Client: The target is the hydrogenase maturation factor HypA from Planctomycetota: MHELSIALNVLDIAEQTMNEHPESELVAIHIRLGPMSGVVCEALESAFTIARQQTLYPEVELVIEETQLLIDCPQCRKHQMAISINDLRCRTCGTISGKIVGGRELEIAALEVRDEQLDDTLSRSTDADSKTE

The starting nanobody, numbered sequentially along its chain, is: QVQLQESGGGLVQPGGSLRLSCAASGSISSYQFVGWYRQAPGKQREPVAISFKSGRTWYAEPVKGRFTISRDNAQNKVYLQMNSLKPEDTAVYYCWLDSGDGGDESWGQGTQVTVSS

A model of the two together, with the target as the first chain:
Amino acid sequence: MHELSIALNVLDIAEQTMNEHPESELVAIHIRLGPMSGVVCEALESAFTIARQQTLYPEVELVIEETQLLIDCPQCRKHQMAISINDLRCRTCGTISGKIVGGRELEIAALEVRDEQLDDTLSRSTDADSKTE
Amino acid sequence: QVQLQESGGGLVQPGGSLRLSCAASGSISSYQFVGWYRQAPGKQREPVAISFKSGRTWYAEPVKGRFTISRDNAQNKVYLQMNSLKPEDTAVYYCWLDSGDGGDESWGQGTQVTVSS
């Protein structure tokens, strides 16, 4: 349910952005998705397939870039990966940390486009956040 | 929190029509999405029709061309016109609002639609 709303919103943002570039065709939307985002990757992919059917780009692909859960490790004194969302031990030294500093991402990282004057040139836009607050 | 109440469900023969209404206790115009889901016996709740704040619409494939969503922002109402009803449309229909950002979501209590020969 939330995943469909997120997919629809992502597609709406992408279409609005593409209105500023009418000579390009949107072929993929790249999003960054963290383990602490509250979004299930497979559910978002399924919702995206349903949501895109009635857009200007019904064949657009979703490319999910899964990010890492990062903690501020007190022993290493730097940002380190945690073992998992359910195990906040530093992957390097095993020290438990409750200070999460990365892994909450849910954002459009890029729009992949095809320009009719270029064969397979990729253009990326980072001008839109995938969420409106 | 906005509260939603559906009406207009009932028993109808195949090929018939029904119009569902949803009354909201507050403004619907600020929500990115308003729409309808349904849940058939033994199945998961699934989206049916969605109206965007922009005025765009989205329909599930099984209902395309037969169902029409509309809204009245001034009266805070959402409608679903259901034509050419089939037995597989039998379900509880739920009105739904969503802010689109994972924040605010509201559901109605549901209205039963039964299509039987």

Consultant: Every structure and outcome here comes from computational prediction, and no binding has been measured.

Client: Is the Q32S+F33I variant predicted to be the better binder?

Consultant: No, predicted worse. In the binder's CDR1, Q32 hydrogen-bonds to target D12, and F33 rests on target S5, L8 and N9. The variant has no reliable pose, so any loss of reach from the smaller side chains is conjecture.

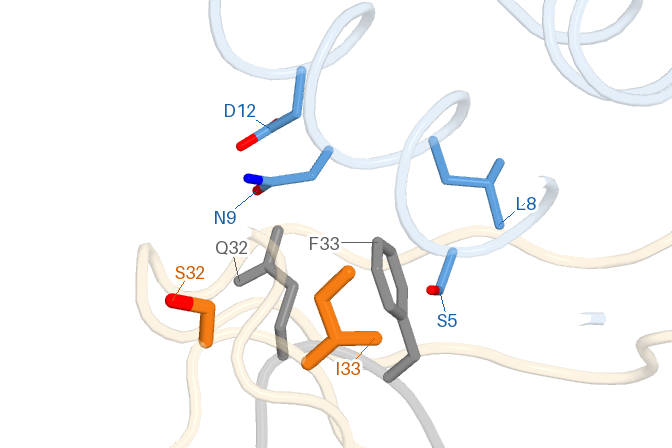
Q32S+F33I near target S5, L8, N9 and D12, with old side chains gray, new ones orange and target residues blue. Only one of the repeated predictions is pictured each time, with dashes for its possible hydrogen bonds; only those that persist from model to model count as bonds in the text.

Client: True or false: D98N+E105Y weakens predicted binding.

Consultant: True, it is predicted weaker. In CDR3, D98 hydrogen-bonds to target S5 and E105 lies against target H2. The variant cannot be placed confidently, and neither mutation can be singled out.

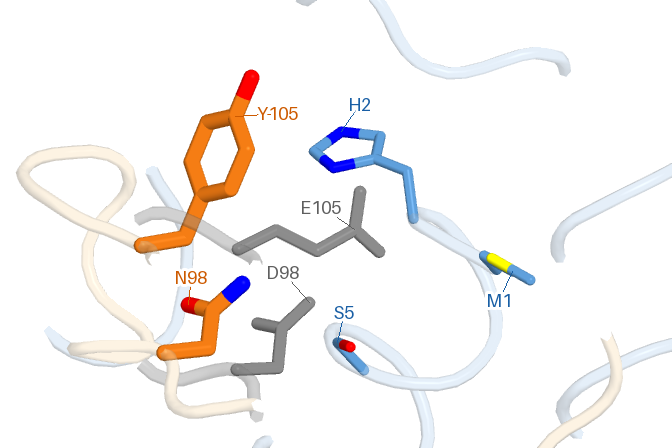
D98N+E105Y near target M1, H2 and S5.

Client: Suppose Q32R+F52L were introduced. What would happen to binding?

Consultant: It would likely improve greatly, making this the running best. R32 trades glutamine's hydrogen bond to target D12 for bonding and packing with target N9. In CDR2, L52 keeps phenylalanine's contacts with target L8 and D12. Binder S54 gains a hydrogen bond to D12, although binder D98 and G100 lose theirs to the target. Arginine's reach and leucine's smaller bulk may seat the loops better.

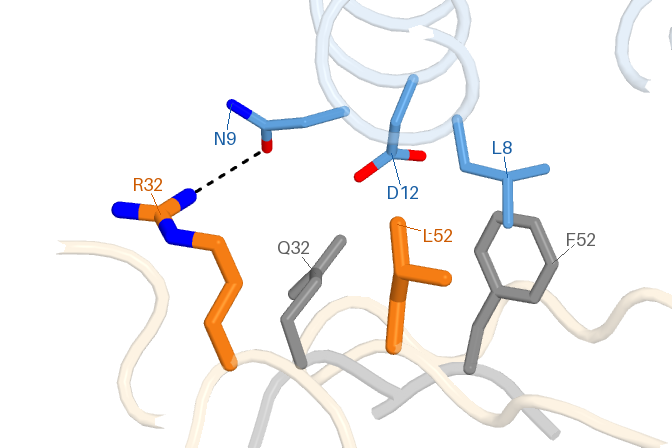
Q32R+F52L near target L8, N9 and D12.

Client: Would swapping the running best for the I50L+T57N variant improve our hit?

Consultant: No, a large predicted setback. Binder I50 in CDR2 packs against target L4 and L8, whereas leucine only grazes L8. Binder position 57 merely brushes target Q54 either way. Leucine's different branching may suit this hydrophobic patch poorly, though asparagine could contribute.

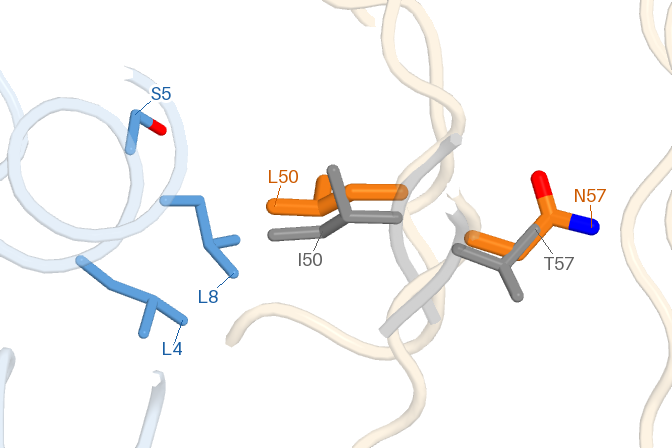
I50L+T57N near target L4, S5 and L8.

Client: Is R32D+W58F predicted to be the better binder?

Consultant: No, predicted far worse, with no dependable pose. In the running best, R32 bonds to target N9, and W58 in CDR2 covers target L4, L8, I50 and Q54. Aspartate may be repelled by target D12, and phenylalanine offers less hydrophobic surface.

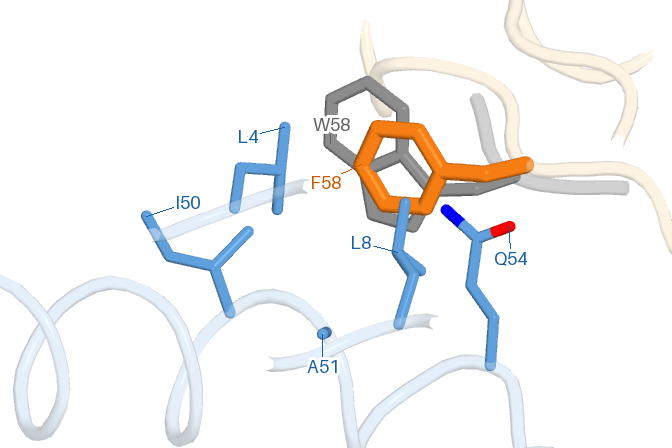
W58F near target L4, L8, I50, A51 and Q54.

Client: True or false: R32G+L52K weakens predicted binding.

Consultant: True, it is predicted much weaker. Glycine gives up arginine's hold on target N9. K52 keeps leucine's packing and adds a salt bridge to target D12, but the pose shifts and binder S54 loses its bond to D12. A new charge pair evidently guarantees nothing.

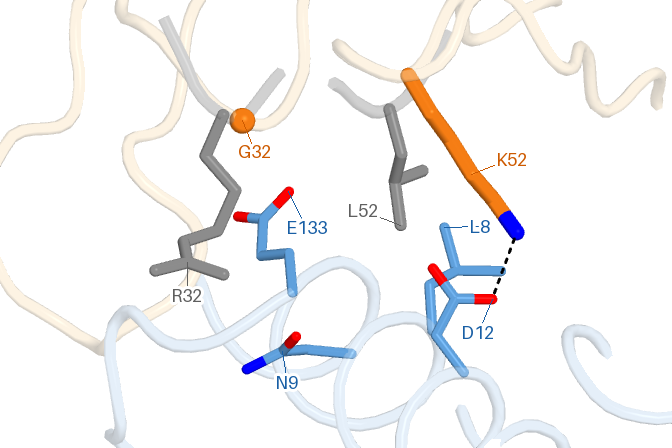
R32G+L52K near target L8, N9, D12 and E133.

Client: Suppose we introduce F33L+D98N. What happens?

Consultant: Binding would likely improve, and this becomes the running best. L33 touches target S5 and N9 as phenylalanine did, and binder position 98 has no stable contact before or after. The gains lie nearby: binder R32 adds a salt bridge to target D12 and packing on target I13, while the backbone of binder S54 bonds to D12. A smaller neighbor may let the arginine settle.

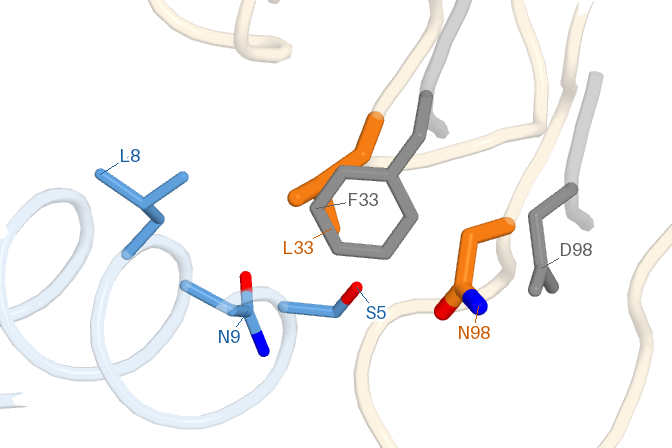
F33L+D98N near target S5, L8 and N9.

Client: Would R32D+W58F improve our hit on this new background?

Consultant: No, a large predicted setback. F58 keeps tryptophan's partners, but D32 retains only packing on target N9, losing the hydrogen bond there, the salt bridge to target D12 and the contact with target I13. That points toward the charge reversal, without clearing the smaller ring.

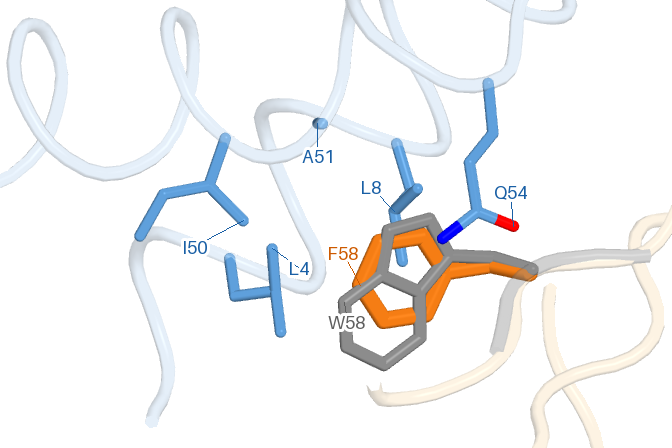
W58F near target L4, L8, I50, A51 and Q54.

Client: Is I50V+G102H predicted to be the better binder?

Consultant: No, predicted comparable, so the running best stays. Binder V50 packs on target L8 as isoleucine does, perhaps because both branch close to the backbone. In CDR3, G102 skims target H2, while histidine reaches target L106 without evident benefit.

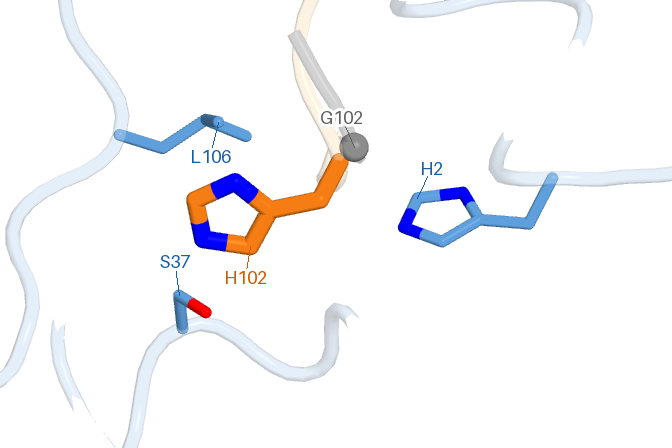
G102H near target H2, S37 and L106.

Client: True or false: G100L+D101E weakens predicted binding.

Consultant: False, it is predicted stronger and becomes the running best. In CDR3, L100 keeps glycine's backbone hydrogen bond to target N9 and adds packing against N9 and target L106. D101 hardly reached L106, whereas the longer E101 lies on target I13. Binder N98 also takes up a hydrogen bond to N9 as binder R32 loses one. Covering more nonpolar surface plausibly explains the pair's gain.

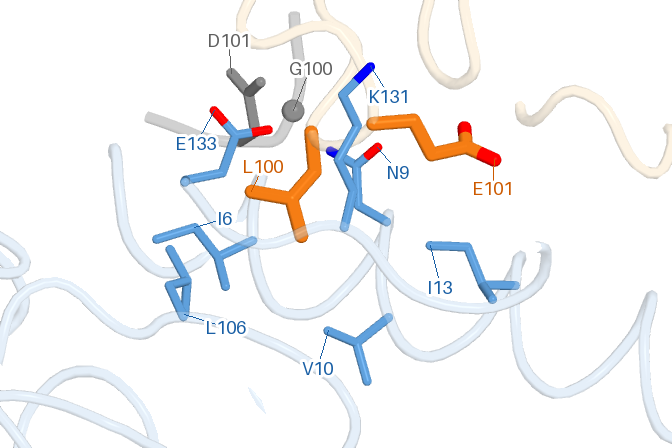
G100L+D101E near target I6, N9, V10, I13, L106, K131 and E133.

Client: Suppose L33F+G102Y were introduced. What would happen?

Consultant: Binding would probably weaken sharply. Binder L33 now contacts target S5, L8 and N9, but phenylalanine keeps only S5. Binder position 102 makes no lasting contact either way. The pose moves, and binder R32 loses its packing on target N9, D12 and I13. The ring, accommodated earlier, may crowd this version of the interface.

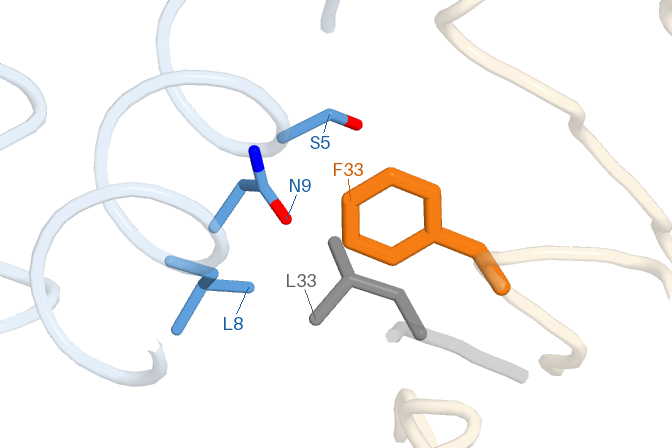
L33F near target S5, L8 and N9.

Client: Would swapping the running best for R32Y+L100S improve our hit?

Consultant: No, a large predicted setback, with no trustworthy pose. Binder R32 spans target N9, D12, I13 and Q16, and binder L100 covers target N9 and L106. Tyrosine cannot form the salt bridge and serine offers little nonpolar surface, so either could matter.

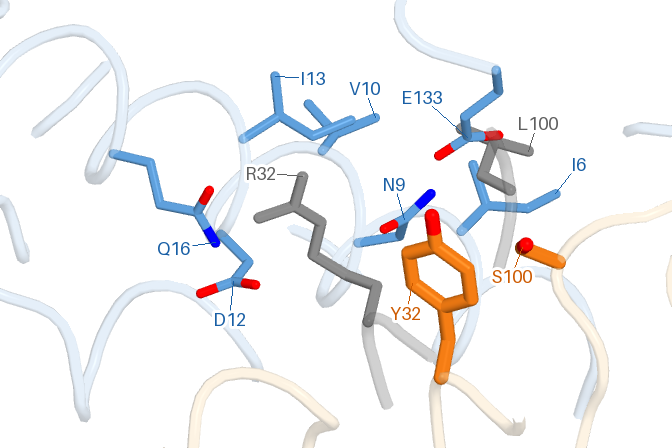
R32Y+L100S near target I6, N9, V10, D12, I13, Q16 and E133.

Client: Is L52P+G102A predicted to be the better binder?

Consultant: No, predicted comparable, and it is not kept. Proline rests on target D12 as leucine does, and binder position 102 still has no steady partner. The backbones of binder K53 and G55 gain bonds to D12 while binder S54 loses one, apparently an even exchange.

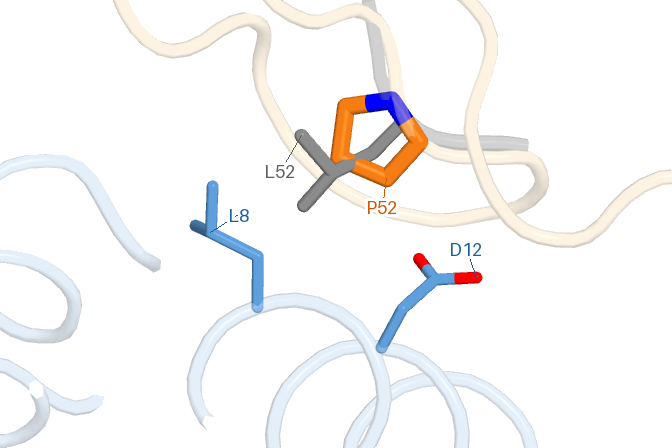
L52P near target L8 and D12.

Client: True or false: R32N+G102R weakens predicted binding.

Consultant: False; predicted binding barely shifts, and the running best stands. N32 gives up the salt bridge and the reach to target I13 and Q16, but packs on target N9 and hydrogen-bonds to target D12. R102 finds no regular partner. New contacts from binder K53 to target D12 and Q16, and from binder S54 to target E15, may compensate.

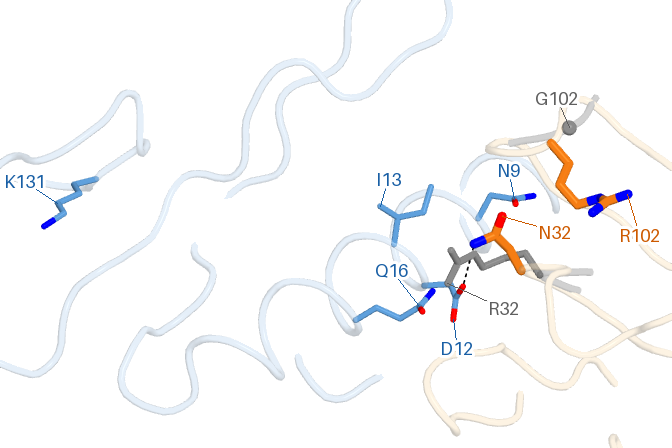
R32N+G102R near target N9, D12, I13, Q16 and K131.

Client: Suppose we introduce L33F+N98D. What happens?

Consultant: Binding would probably weaken greatly. F33 again keeps only target S5, and D98 loses asparagine's hydrogen bond to target N9, scarcely reaching S5. Binder R32 also loses packing on target D12 and I13 and its bond to target Q16. Both variants restoring phenylalanine fare badly, which implicates the ring, though neither isolates it.

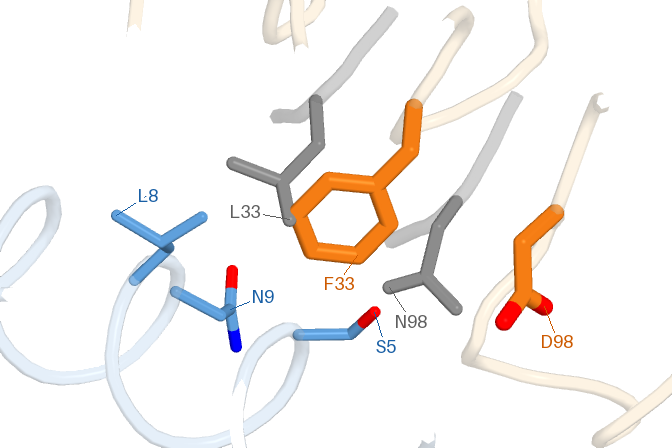
L33F+N98D near target S5, L8 and N9.

Client: Would swapping the running best for R32N+E101N improve our hit?

Consultant: No, a large predicted setback. N32 again contacts only target N9 and D12, and N101 loses glutamate's packing on target I13. Since R32N was tolerated alongside G102R, the trouble may be E101N, or both positions letting go of I13 together.

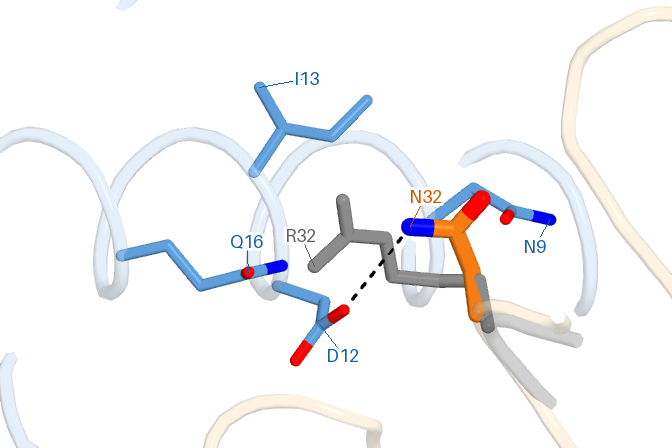
R32N near target N9, D12, I13 and Q16.

Client: Which design is best overall?

Consultant: The one carrying Q32R+F33L+F52L+D98N+G100L+D101E, which has a confidently modelled interface and is predicted to bind far better than the start: QVQLQESGGGLVQPGGSLRLSCAASGSISSYRLVGWYRQAPGKQREPVAISLKSGRTWYAEPVKGRFTISRDNAQNKVYLQMNSLKPEDTAVYYCWLNSLEGGDESWGQGTQVTVSS

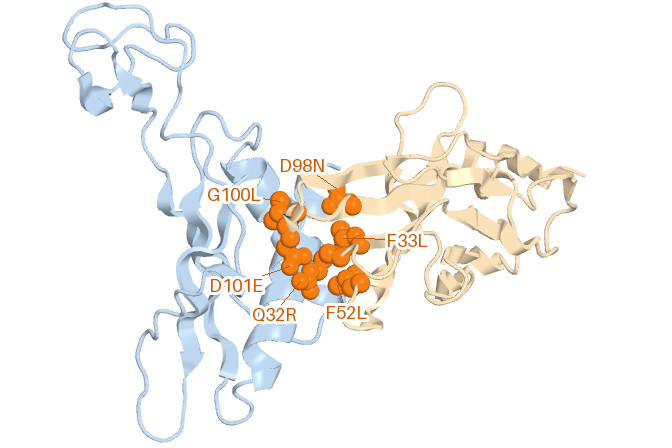
The final complex, with the target pale blue, the binder pale orange and side chains that differ from the start as orange spheres.

Client: What does this target want from a binder?

Consultant: The predictions favor covering its N-terminal helix, with hydrogen bonds to N9 and D12 and nonpolar contact along L4, L8 and I13. Because the mutations came in pairs, individual preferences are inferences.

On the binder, position 32 favors arginine, which pairs with target D12 and reaches I13, although asparagine can serve while E101 remains. Position 33 favors leucine over phenylalanine in the later designs. In CDR2, isoleucine or valine at 50 and tryptophan at 58 cover target L8, leucine or proline suits 52, S54 bonds to target D12, and R56 pairs with target E15. In CDR3, the favored set is N98 bonding to target N9, L100 against target L106, and E101 against target I13. Binder position 102 shows no clear preference. Framework residues Y37 and P47 cover target M1.

The predictions discourage aspartate, glycine or tyrosine at binder position 32, leucine at 50, lysine at 52 and phenylalanine at 58, at least in the pairs tried. They also argue against shortening L100 or E101, especially if target I13 is left uncovered.